The target is a bacterial four helix bundle protein.

Target sequence: MKNIAAEKSYAFAVKIVQLCRKTSDLHRESVLTRQLLRSGTSIGANVEEAIGGQSRRDFASKIGIAYKEARETHYWLRLLQDSGIIEEETARRYLEDCQELKRILAATLLTINGTRSR

Starting nanobody, numbered sequentially along the chain: EVQLVESGGGLVKPGGSLRLSCAASGFAVSTLIMAWFRQAPGKEREFVSAIFRDGSTDYADSVKGRFTISRDNAKNSLYLQMNSLRAEDTAVYYCAAVDDRRFPNMEFYWGQGTLVTVSS

Predicted structure:
């Protein structure tokens, strides 16, 4: 069975790496770019850890961390856009993808919570 | 004290429509992530739809194009419009909320459910 969260979070991580490399080359901005790189790639890393986890509690914990990283990534993307470091059209596409991940991860957390009392 | 109370469930024929409501108290529906889940007999509870604080929506593939989630901030209510109903939509439908405003503390709330039966 396909894991949509894993698939989409990995695709997003690849796009974040590409964005961060391009942004660092063009603007020589490394501090904010490193923050975006860390948080943006951590979403998928935590989803992968959740899938490989030993328990439902461990799975929920790792998905929660992935959600935290998605919220942080959304913040960094907005900051880079509003500061003029990345172009508005580029930022818009990444923000849309990040928001989709937030939706998927939130739905996953609700699913886990909804099945534990049964 | 957060409460979610579903209503609007009932018996409907295949192809029919039904509108579920969820009255919320203890919080404003615009401030939390709101969702519908369902549980068919003998199955695990499954995601149906969600609406986020910014108004964006998400749907399970099995209901896309047939179901519409919405909210009414003035009535503090969440809705699920269900069209083109099928036998496999038969389930107890639950309203749910996620409060992530105090992250990493996340709070999850569930209603009691309302039964939807799709049968000829």
């Amino acid at each position: 069975m396909k894991n949509i969260a894993a698939e989409k979070s990995y695709a997003f991580a690849v796009k974040i790496v590409q964005l961060c490399r391009k942004t660092s080359d063009l603007h020589r901005e490394s501090v904010l770019t490193r923050q975006l790189l860390r948080s943006g790639t951590s979403i998928g890393a935590n989803v992968e850890e959740a899938i490989g986890g030993q328990s439902r509690r461990d799975f929920a914990s790792k998905i929660g961390i992935a959600y935290k990283e998605a919220r942080e990534t959304h913040y960094w993307l907005r900051l880079l856009q509003d500061s003029g470091i990345i172009e508005e059209e580029t930022a818009r596409r990444y923000l849309e993808d990040c928001q989709e991940l937030k939706r998927i991860l939130a739905a996953t957390l609700l699913t886990i919570n909804g099945t534990r009392s049964r | 004290e957060v409460q979610l109370v579903e209503s609007g469930g009932g018996l409907v024929k295949p192809g029919g429509s039904l509108r579920l409501s969820c009255a919320a108290s203890g919080f404003a529906v615009s401030t939390l992530i709101m969702a519908w889940f369902r549980q068919a007999p003998g199955k695990e509870r499954e995601f149906v739809s969600a609406i986020f604080r910014d108004g964006s929506t998400d749907y399970a593939d099995s209901v896309k194009g047939r179901f519409t989630i919405s909210r009414d901030n003035a009535k503090n209510s969440l809705y699920l419009q269900m069209n083109s109903l099928r036998a496999e939509d038969t389930a107890v439908y639950y309203c749910a909320a996620v409060d992530d405003r105090r992250f990493p503390n996340m709070e999850f709330y569930w209603g009691q459910g309302t039964l939807v039966t799709v049968s000829s």

All structures and binding effects here are computed estimates, which only experiments could confirm.

## Design 1: E107->D

Binder E107, in CDR3, has no stable contact with the target. The calculation is indifferent to shortening it, so the starting nanobody remains the working design. Aspartate keeps the charge and likewise finds no partner, which probably explains the tie.

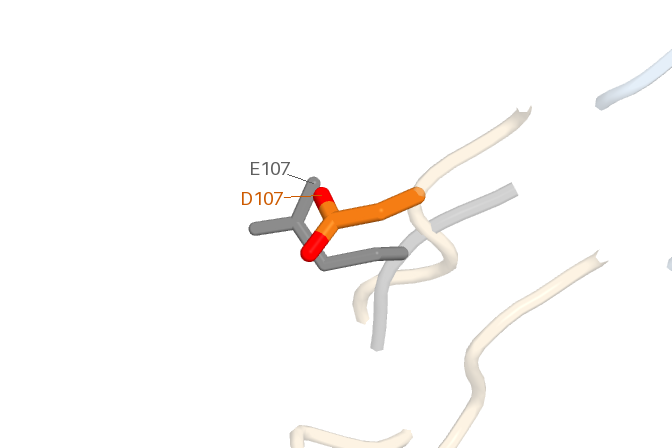
E107->D, with the old side chain gray and the new one orange; target residues, blue in close-ups, are too distant to appear here. Each close-up shows one of several predicted models, with close polar atoms joined by dashes; the discussion ignores those that don't recur across predictions.

## Design 2: F108->Y

In CDR3, F108 rests against target L110 and N113. Adding a hydroxyl to its ring is disfavored. No reliable pose emerges, so it is only a guess that this site suits a purely nonpolar ring better.

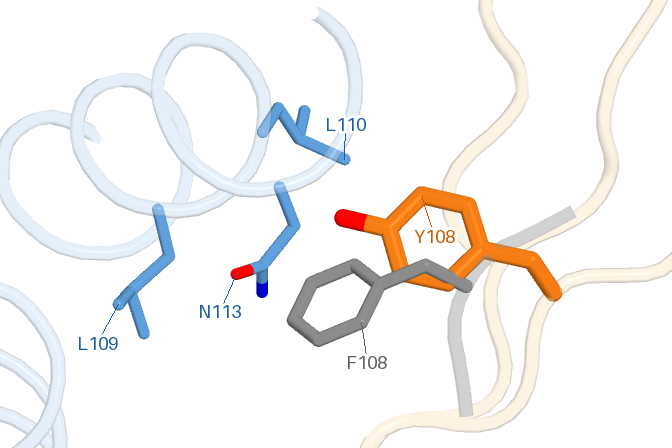
F108->Y beside target L109, L110 and N113.

## Design 3: M106->I and F108->N

Both replacements fall in CDR3, where M106 touches target Y67 and L109, and F108 touches target L110 and N113. The calculation disfavors the pair and cannot place the binder with confidence. Losing the ring or adding a branch at 106 could each disturb packing.

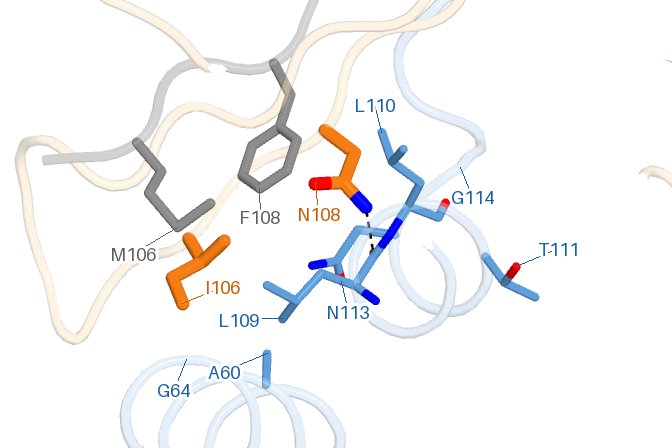
M106->I and F108->N among target residues including G64, L109, L110 and N113.

## Design 4: D54->Y and T57->Y

In CDR2, D54 hydrogen-bonds to target Q99, while T57 only grazes target R103. Tyrosine at both positions is disfavored. The pose is uncertain; the rings may crowd the loop, but their effects cannot be separated.

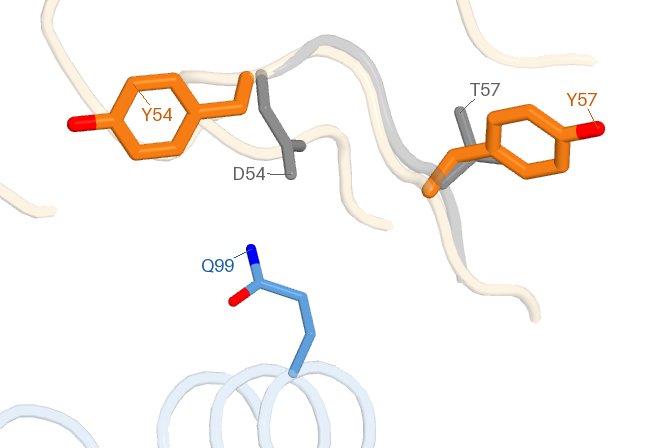
D54->Y and T57->Y near target Q99, with the variant laid onto the working design's pose.

## Design 5: D54->H

Here only binder D54, the partner of target Q99, changes. Histidine is disfavored, again without a dependable pose. Together with the tyrosine design, this suggests that the position prefers an acid to a ring.

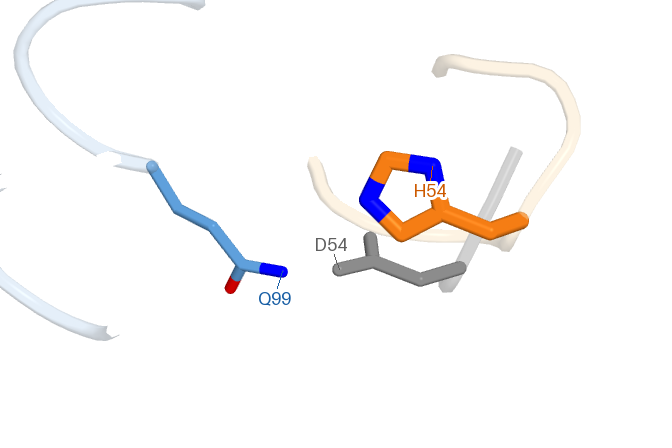
D54->H next to target Q99.

## Design 6: F108->V

A small branched side chain replaces the CDR3 ring that lies on target L110 and N113. The calculation disfavors it. The binder's placement is unresolved, though valine plausibly lacks the reach of phenylalanine.

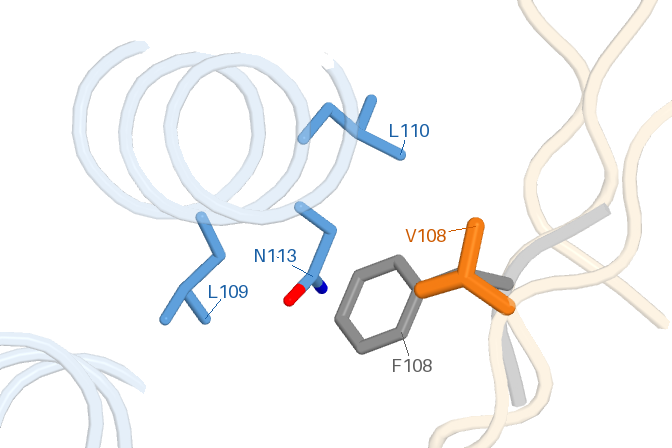
F108->V with target L109, L110 and N113.

## Design 7: D58->W

Binder D58, in CDR2, makes no lasting contact with the target. Tryptophan is strongly favored, and this becomes the working design. W58 lies against target I104 and A107, so the likely gain comes from covering a nonpolar stretch of helix that a short, charged aspartate leaves unused.

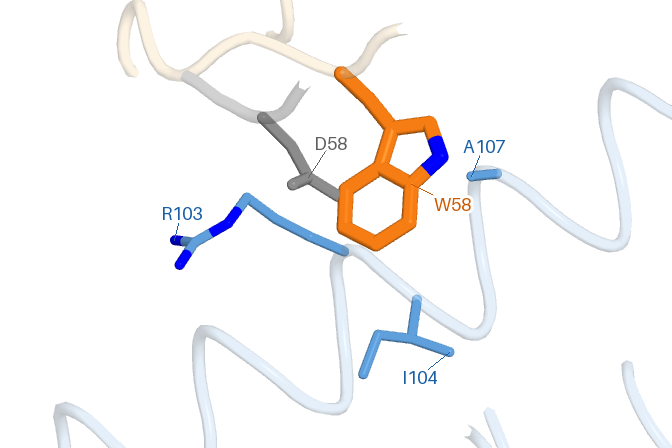
D58->W beside target R103, I104 and A107.

## Design 8: W58->S and P104->A

Binder W58 covers target I104 and A107, whereas P104 in CDR3 has no consistent partner. This combination is disfavored. S58 merely brushes target A107, A104 skims target G64, and binder F103 loses target L109. The missing indole is the likeliest cause, although the proline replacement may contribute.

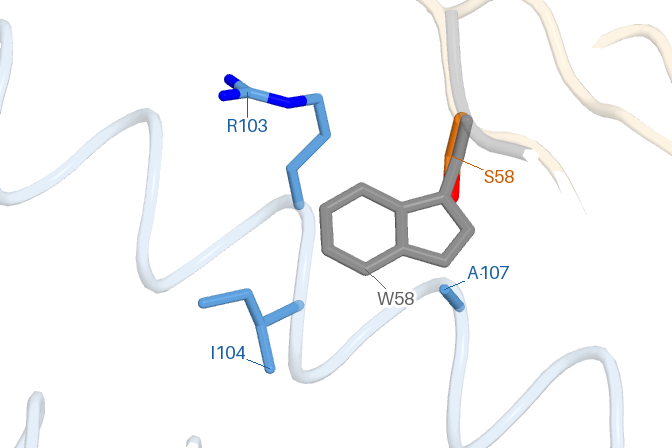
W58->S with target R103, I104 and A107.

## Design 9: D54->E and F103->V

CDR2's D54 hydrogen-bonds to target Q99, and CDR3's F103 sits against target G64, Y67, K68 and L109. The calculation favors the pair, and both replacements join the working design.

E54 keeps the hydrogen bond, packs against target Q99 and forms a salt bridge with target R103. V103 retains the ring's partners. Nearby, binder D100 gains packing with target Y67, while binder P104 meets target S61 and makes a backbone hydrogen bond to target N113. A longer acid may reach better, and a smaller residue may let CDR3 settle, but neither can be credited alone.

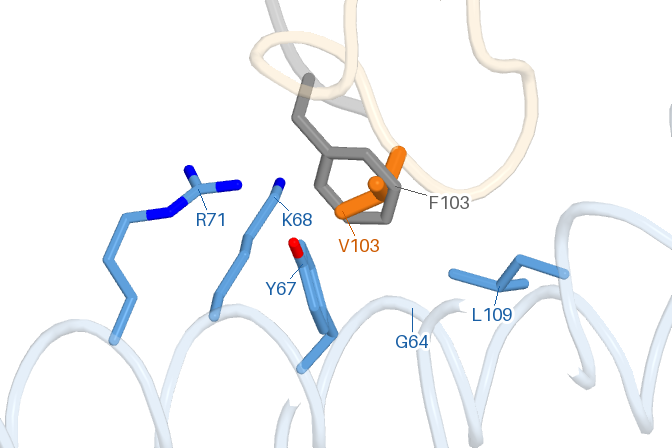
F103->V among target G64, Y67, K68, R71 and L109.

## Design 10: W58->S and M106->K

Binder W58 now touches target R103, I104 and A107. Binder M106 nestles against target A106, L109 and L110, with a backbone hydrogen bond to N113. Replacing both is strongly disfavored. S58 hardly reaches target A107, K106 holds no steady contact, and binder D100 and P104 lose their backbone hydrogen bonds. Polar side chains probably give up both hydrophobic patches at once.

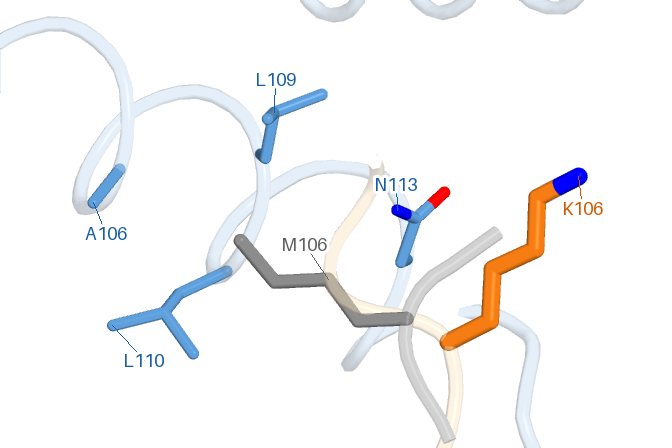
M106->K near target A106, L109, L110 and N113.

## Design 11: V98->I and M106->Q

In CDR3, V98 touches target L110, which M106 also contacts along with target A106 and L109. The design is disfavored. I98 still meets L110, while Q106 keeps target L109 and hydrogen-bonds to N113 but leaves A106 and L110. An amide seems a poor substitute for methionine on this nonpolar surface, though the bulkier I98 could also matter.

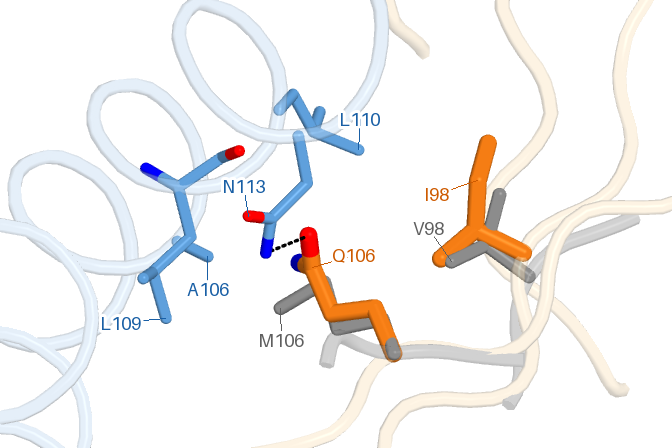
M106->Q and V98->I with target A106, L109, L110 and N113.

## Design 12: W58->M

A flexible hydrophobic chain replaces the CDR2 indole spanning target R103, I104 and A107. The calculation strongly disfavors it. Methionine retains R103 and A107 but misses I104, suggesting that this patch needs breadth as well as hydrophobicity.

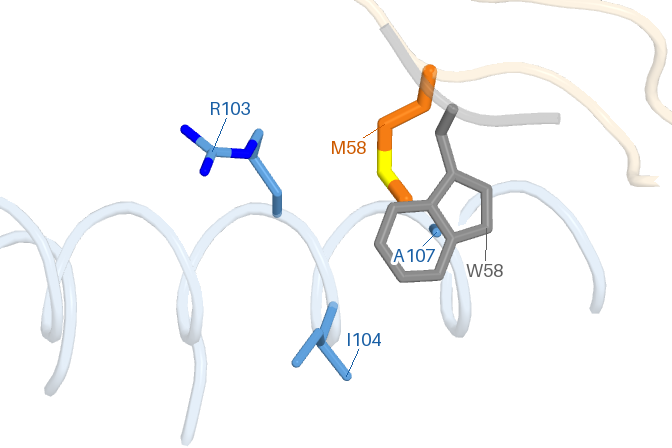
W58->M beside target R103, I104 and A107.

## Design 13: F108->V

This replacement returns in the current working design, where F108 contacts target L110, N113 and G114. Once more it is disfavored. V108 only grazes target R118. Framework residues R45 and W110 both lose target G114, and binder M106 loses target A106, so the ring appears to support its neighbors' contacts too.

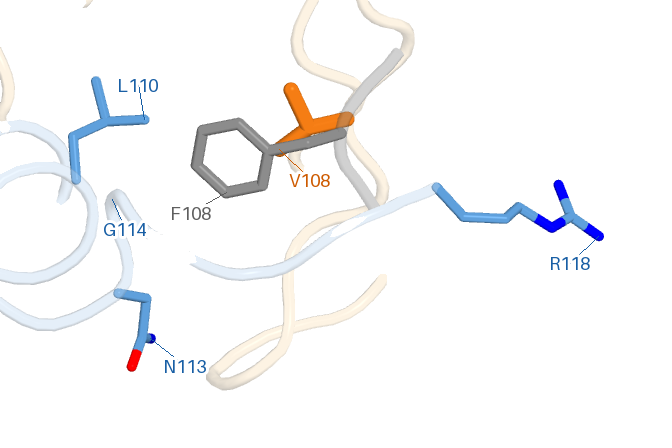
F108->V with target L110, N113, G114 and R118.

## Design 14: S56->L

S56 in CDR2 lies against target R103. Leucine here is strongly disfavored. It still touches R103, but binder E54 loses its hydrogen bond to target Q99, and binder D100 no longer packs against target Y67. The extra bulk may shift how the nanobody sits.

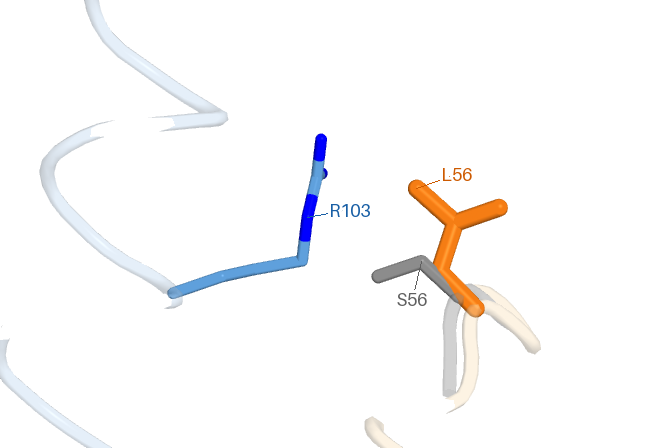
S56->L next to target R103.

## Design 15: P104->S

In CDR3, P104 rests on target A60 and S61 and makes a backbone hydrogen bond to target N113. The calculation disfavors serine, which keeps none of these contacts. Target Y67 trades binder V103 for M106, and binder S56 leaves target R103. Proline's rigid ring probably holds the loop in a shape that fits.

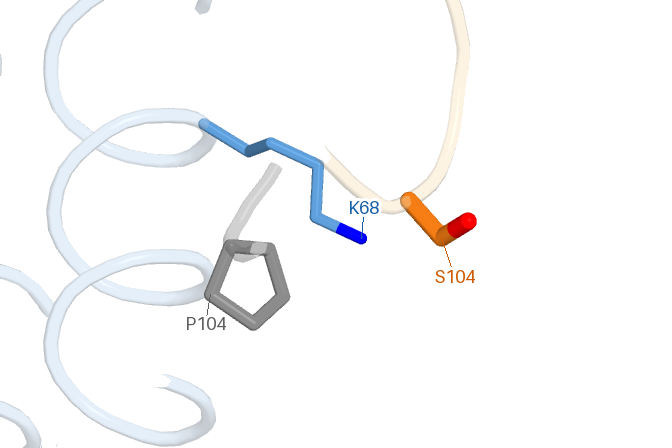
P104->S near target K68, with the old binder laid onto the new pose.

## Design 16: N105->D and F108->G

Within CDR3, N105 only brushes target N113, while F108 covers target L110, N113 and G114. The pair is strongly disfavored. D105 gains a backbone hydrogen bond to N113, which binder M106 also now packs against. However, G108 has no stable contact, and binder R45 and W110 lose target G114. The resemblance to F108->V points to the missing ring, without clearing D105.

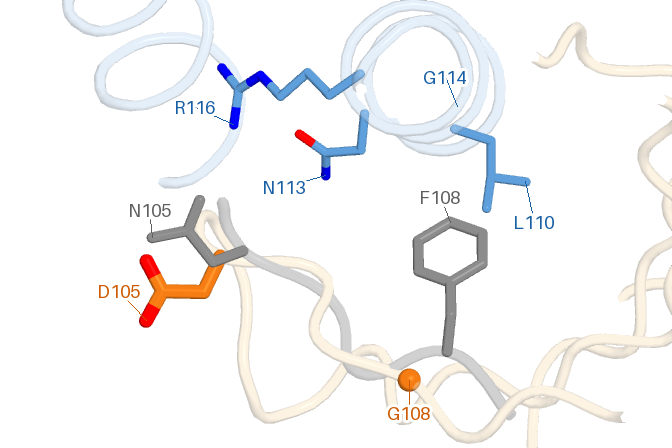
F108->G and N105->D with target L110, N113, G114 and R116.

## Design 17: W58->I

Isoleucine takes the place of the CDR2 tryptophan on target R103, I104 and A107. This is disfavored by the calculation. Like methionine, it keeps R103 and A107 but misses I104, again suggesting too little reach. The contacts do not explain why its penalty is milder.

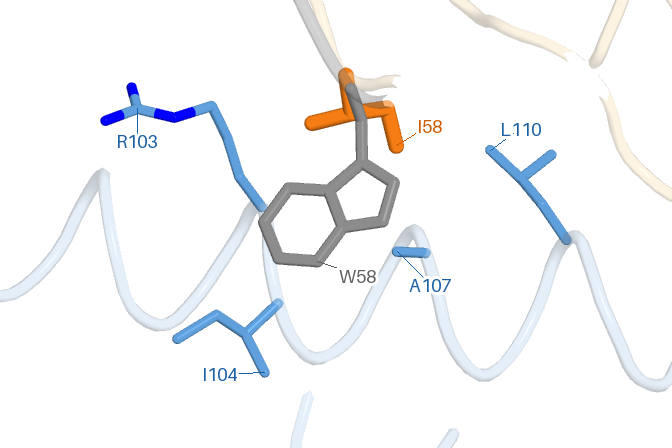
W58->I among target R103, I104, A107 and L110.

## Design 18: S56->G

This replacement removes the small CDR2 side chain that leans on target R103. The calculation favors it, and G56 enters the working design. Glycine scarcely touches R103, so added contact is not the explanation. Given the leucine result, extra room or backbone freedom may help the loop fit.

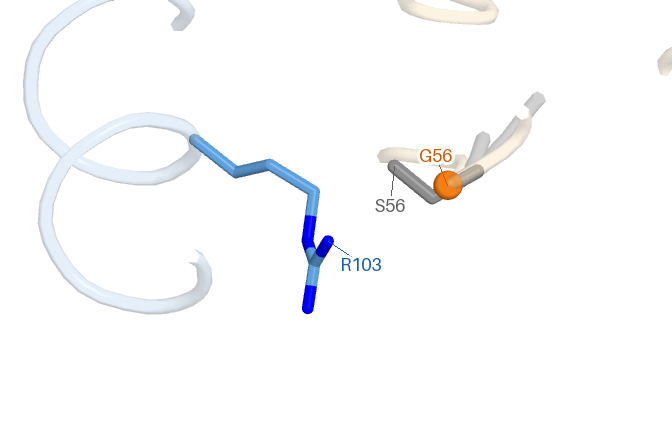
S56->G next to target R103.

## Design 19: F52->E

F52 in CDR2 packs against target R103 and A106. Glutamate is strongly disfavored, even though it hydrogen-bonds to target Q99 and forms a salt bridge with target K102. Binder W58 shifts off target I104, binder M106 loses its backbone bond to target N113, and binder R53 approaches the like-charged target R71. The new polar pairs apparently cannot repay the lost aromatic packing.

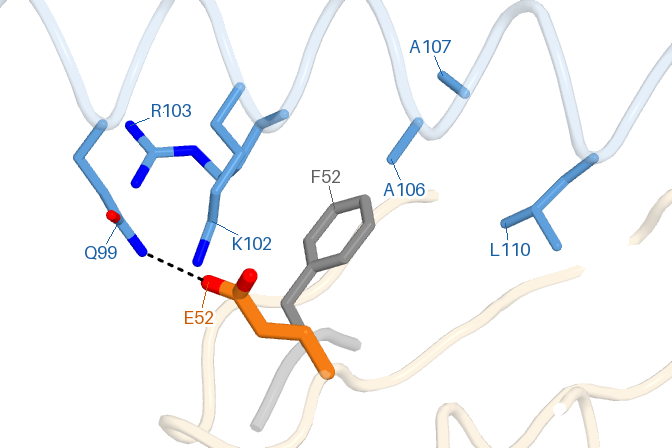
F52->E among target residues including Q99, K102, R103 and A106.

## The final design and what the target wants

Design 18 is the best overall. It carries D54->E, S56->G, D58->W and F103->V, is strongly favored over the start, and has a confidently predicted interface.

Final sequence: EVQLVESGGGLVKPGGSLRLSCAASGFAVSTLIMAWFRQAPGKEREFVSAIFREGGTWYADSVKGRFTISRDNAKNSLYLQMNSLRAEDTAVYYCAAVDDRRVPNMEFYWGQGTLVTVSS

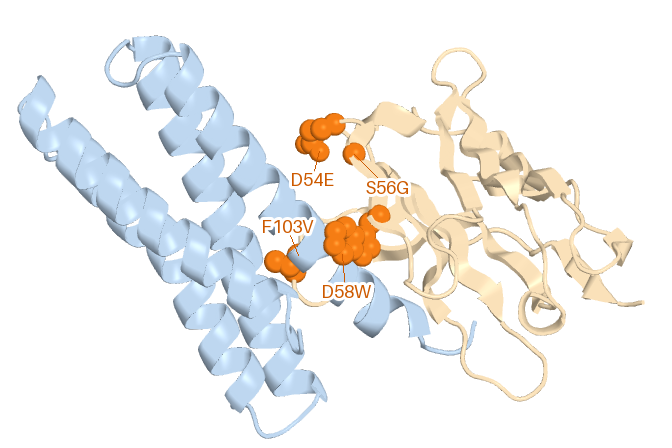
The final complex, with the target pale blue, the binder pale orange and side chains that differ from the start as orange spheres.

The predictions favor broad nonpolar coverage of the target helix running from R103 to G114. On the binder, that means tryptophan at 58 for target I104 and A107, phenylalanine at 52 for target R103 and A106, methionine at 106 for target A106, L109 and L110, and phenylalanine at 108 for target L110, N113 and G114. Binder F37, F47 and V98 also gather around target L110, while binder R45 hydrogen-bonds to the backbone of target G114 and R116, and binder D100 to target Y67 and R71.

Around that core, the calculation prefers a binder with glycine at 56, proline at 104, and E54 together with V103, although the E54 salt bridge does not persist in the final model. For predicted binding, avoid smaller side chains at 58 or 108, a hydroxyl on the 108 ring, bulk at 56 and rings at 54. Designs with polar replacements at 52 or 106 are also disfavored, even when they offer new hydrogen bonds.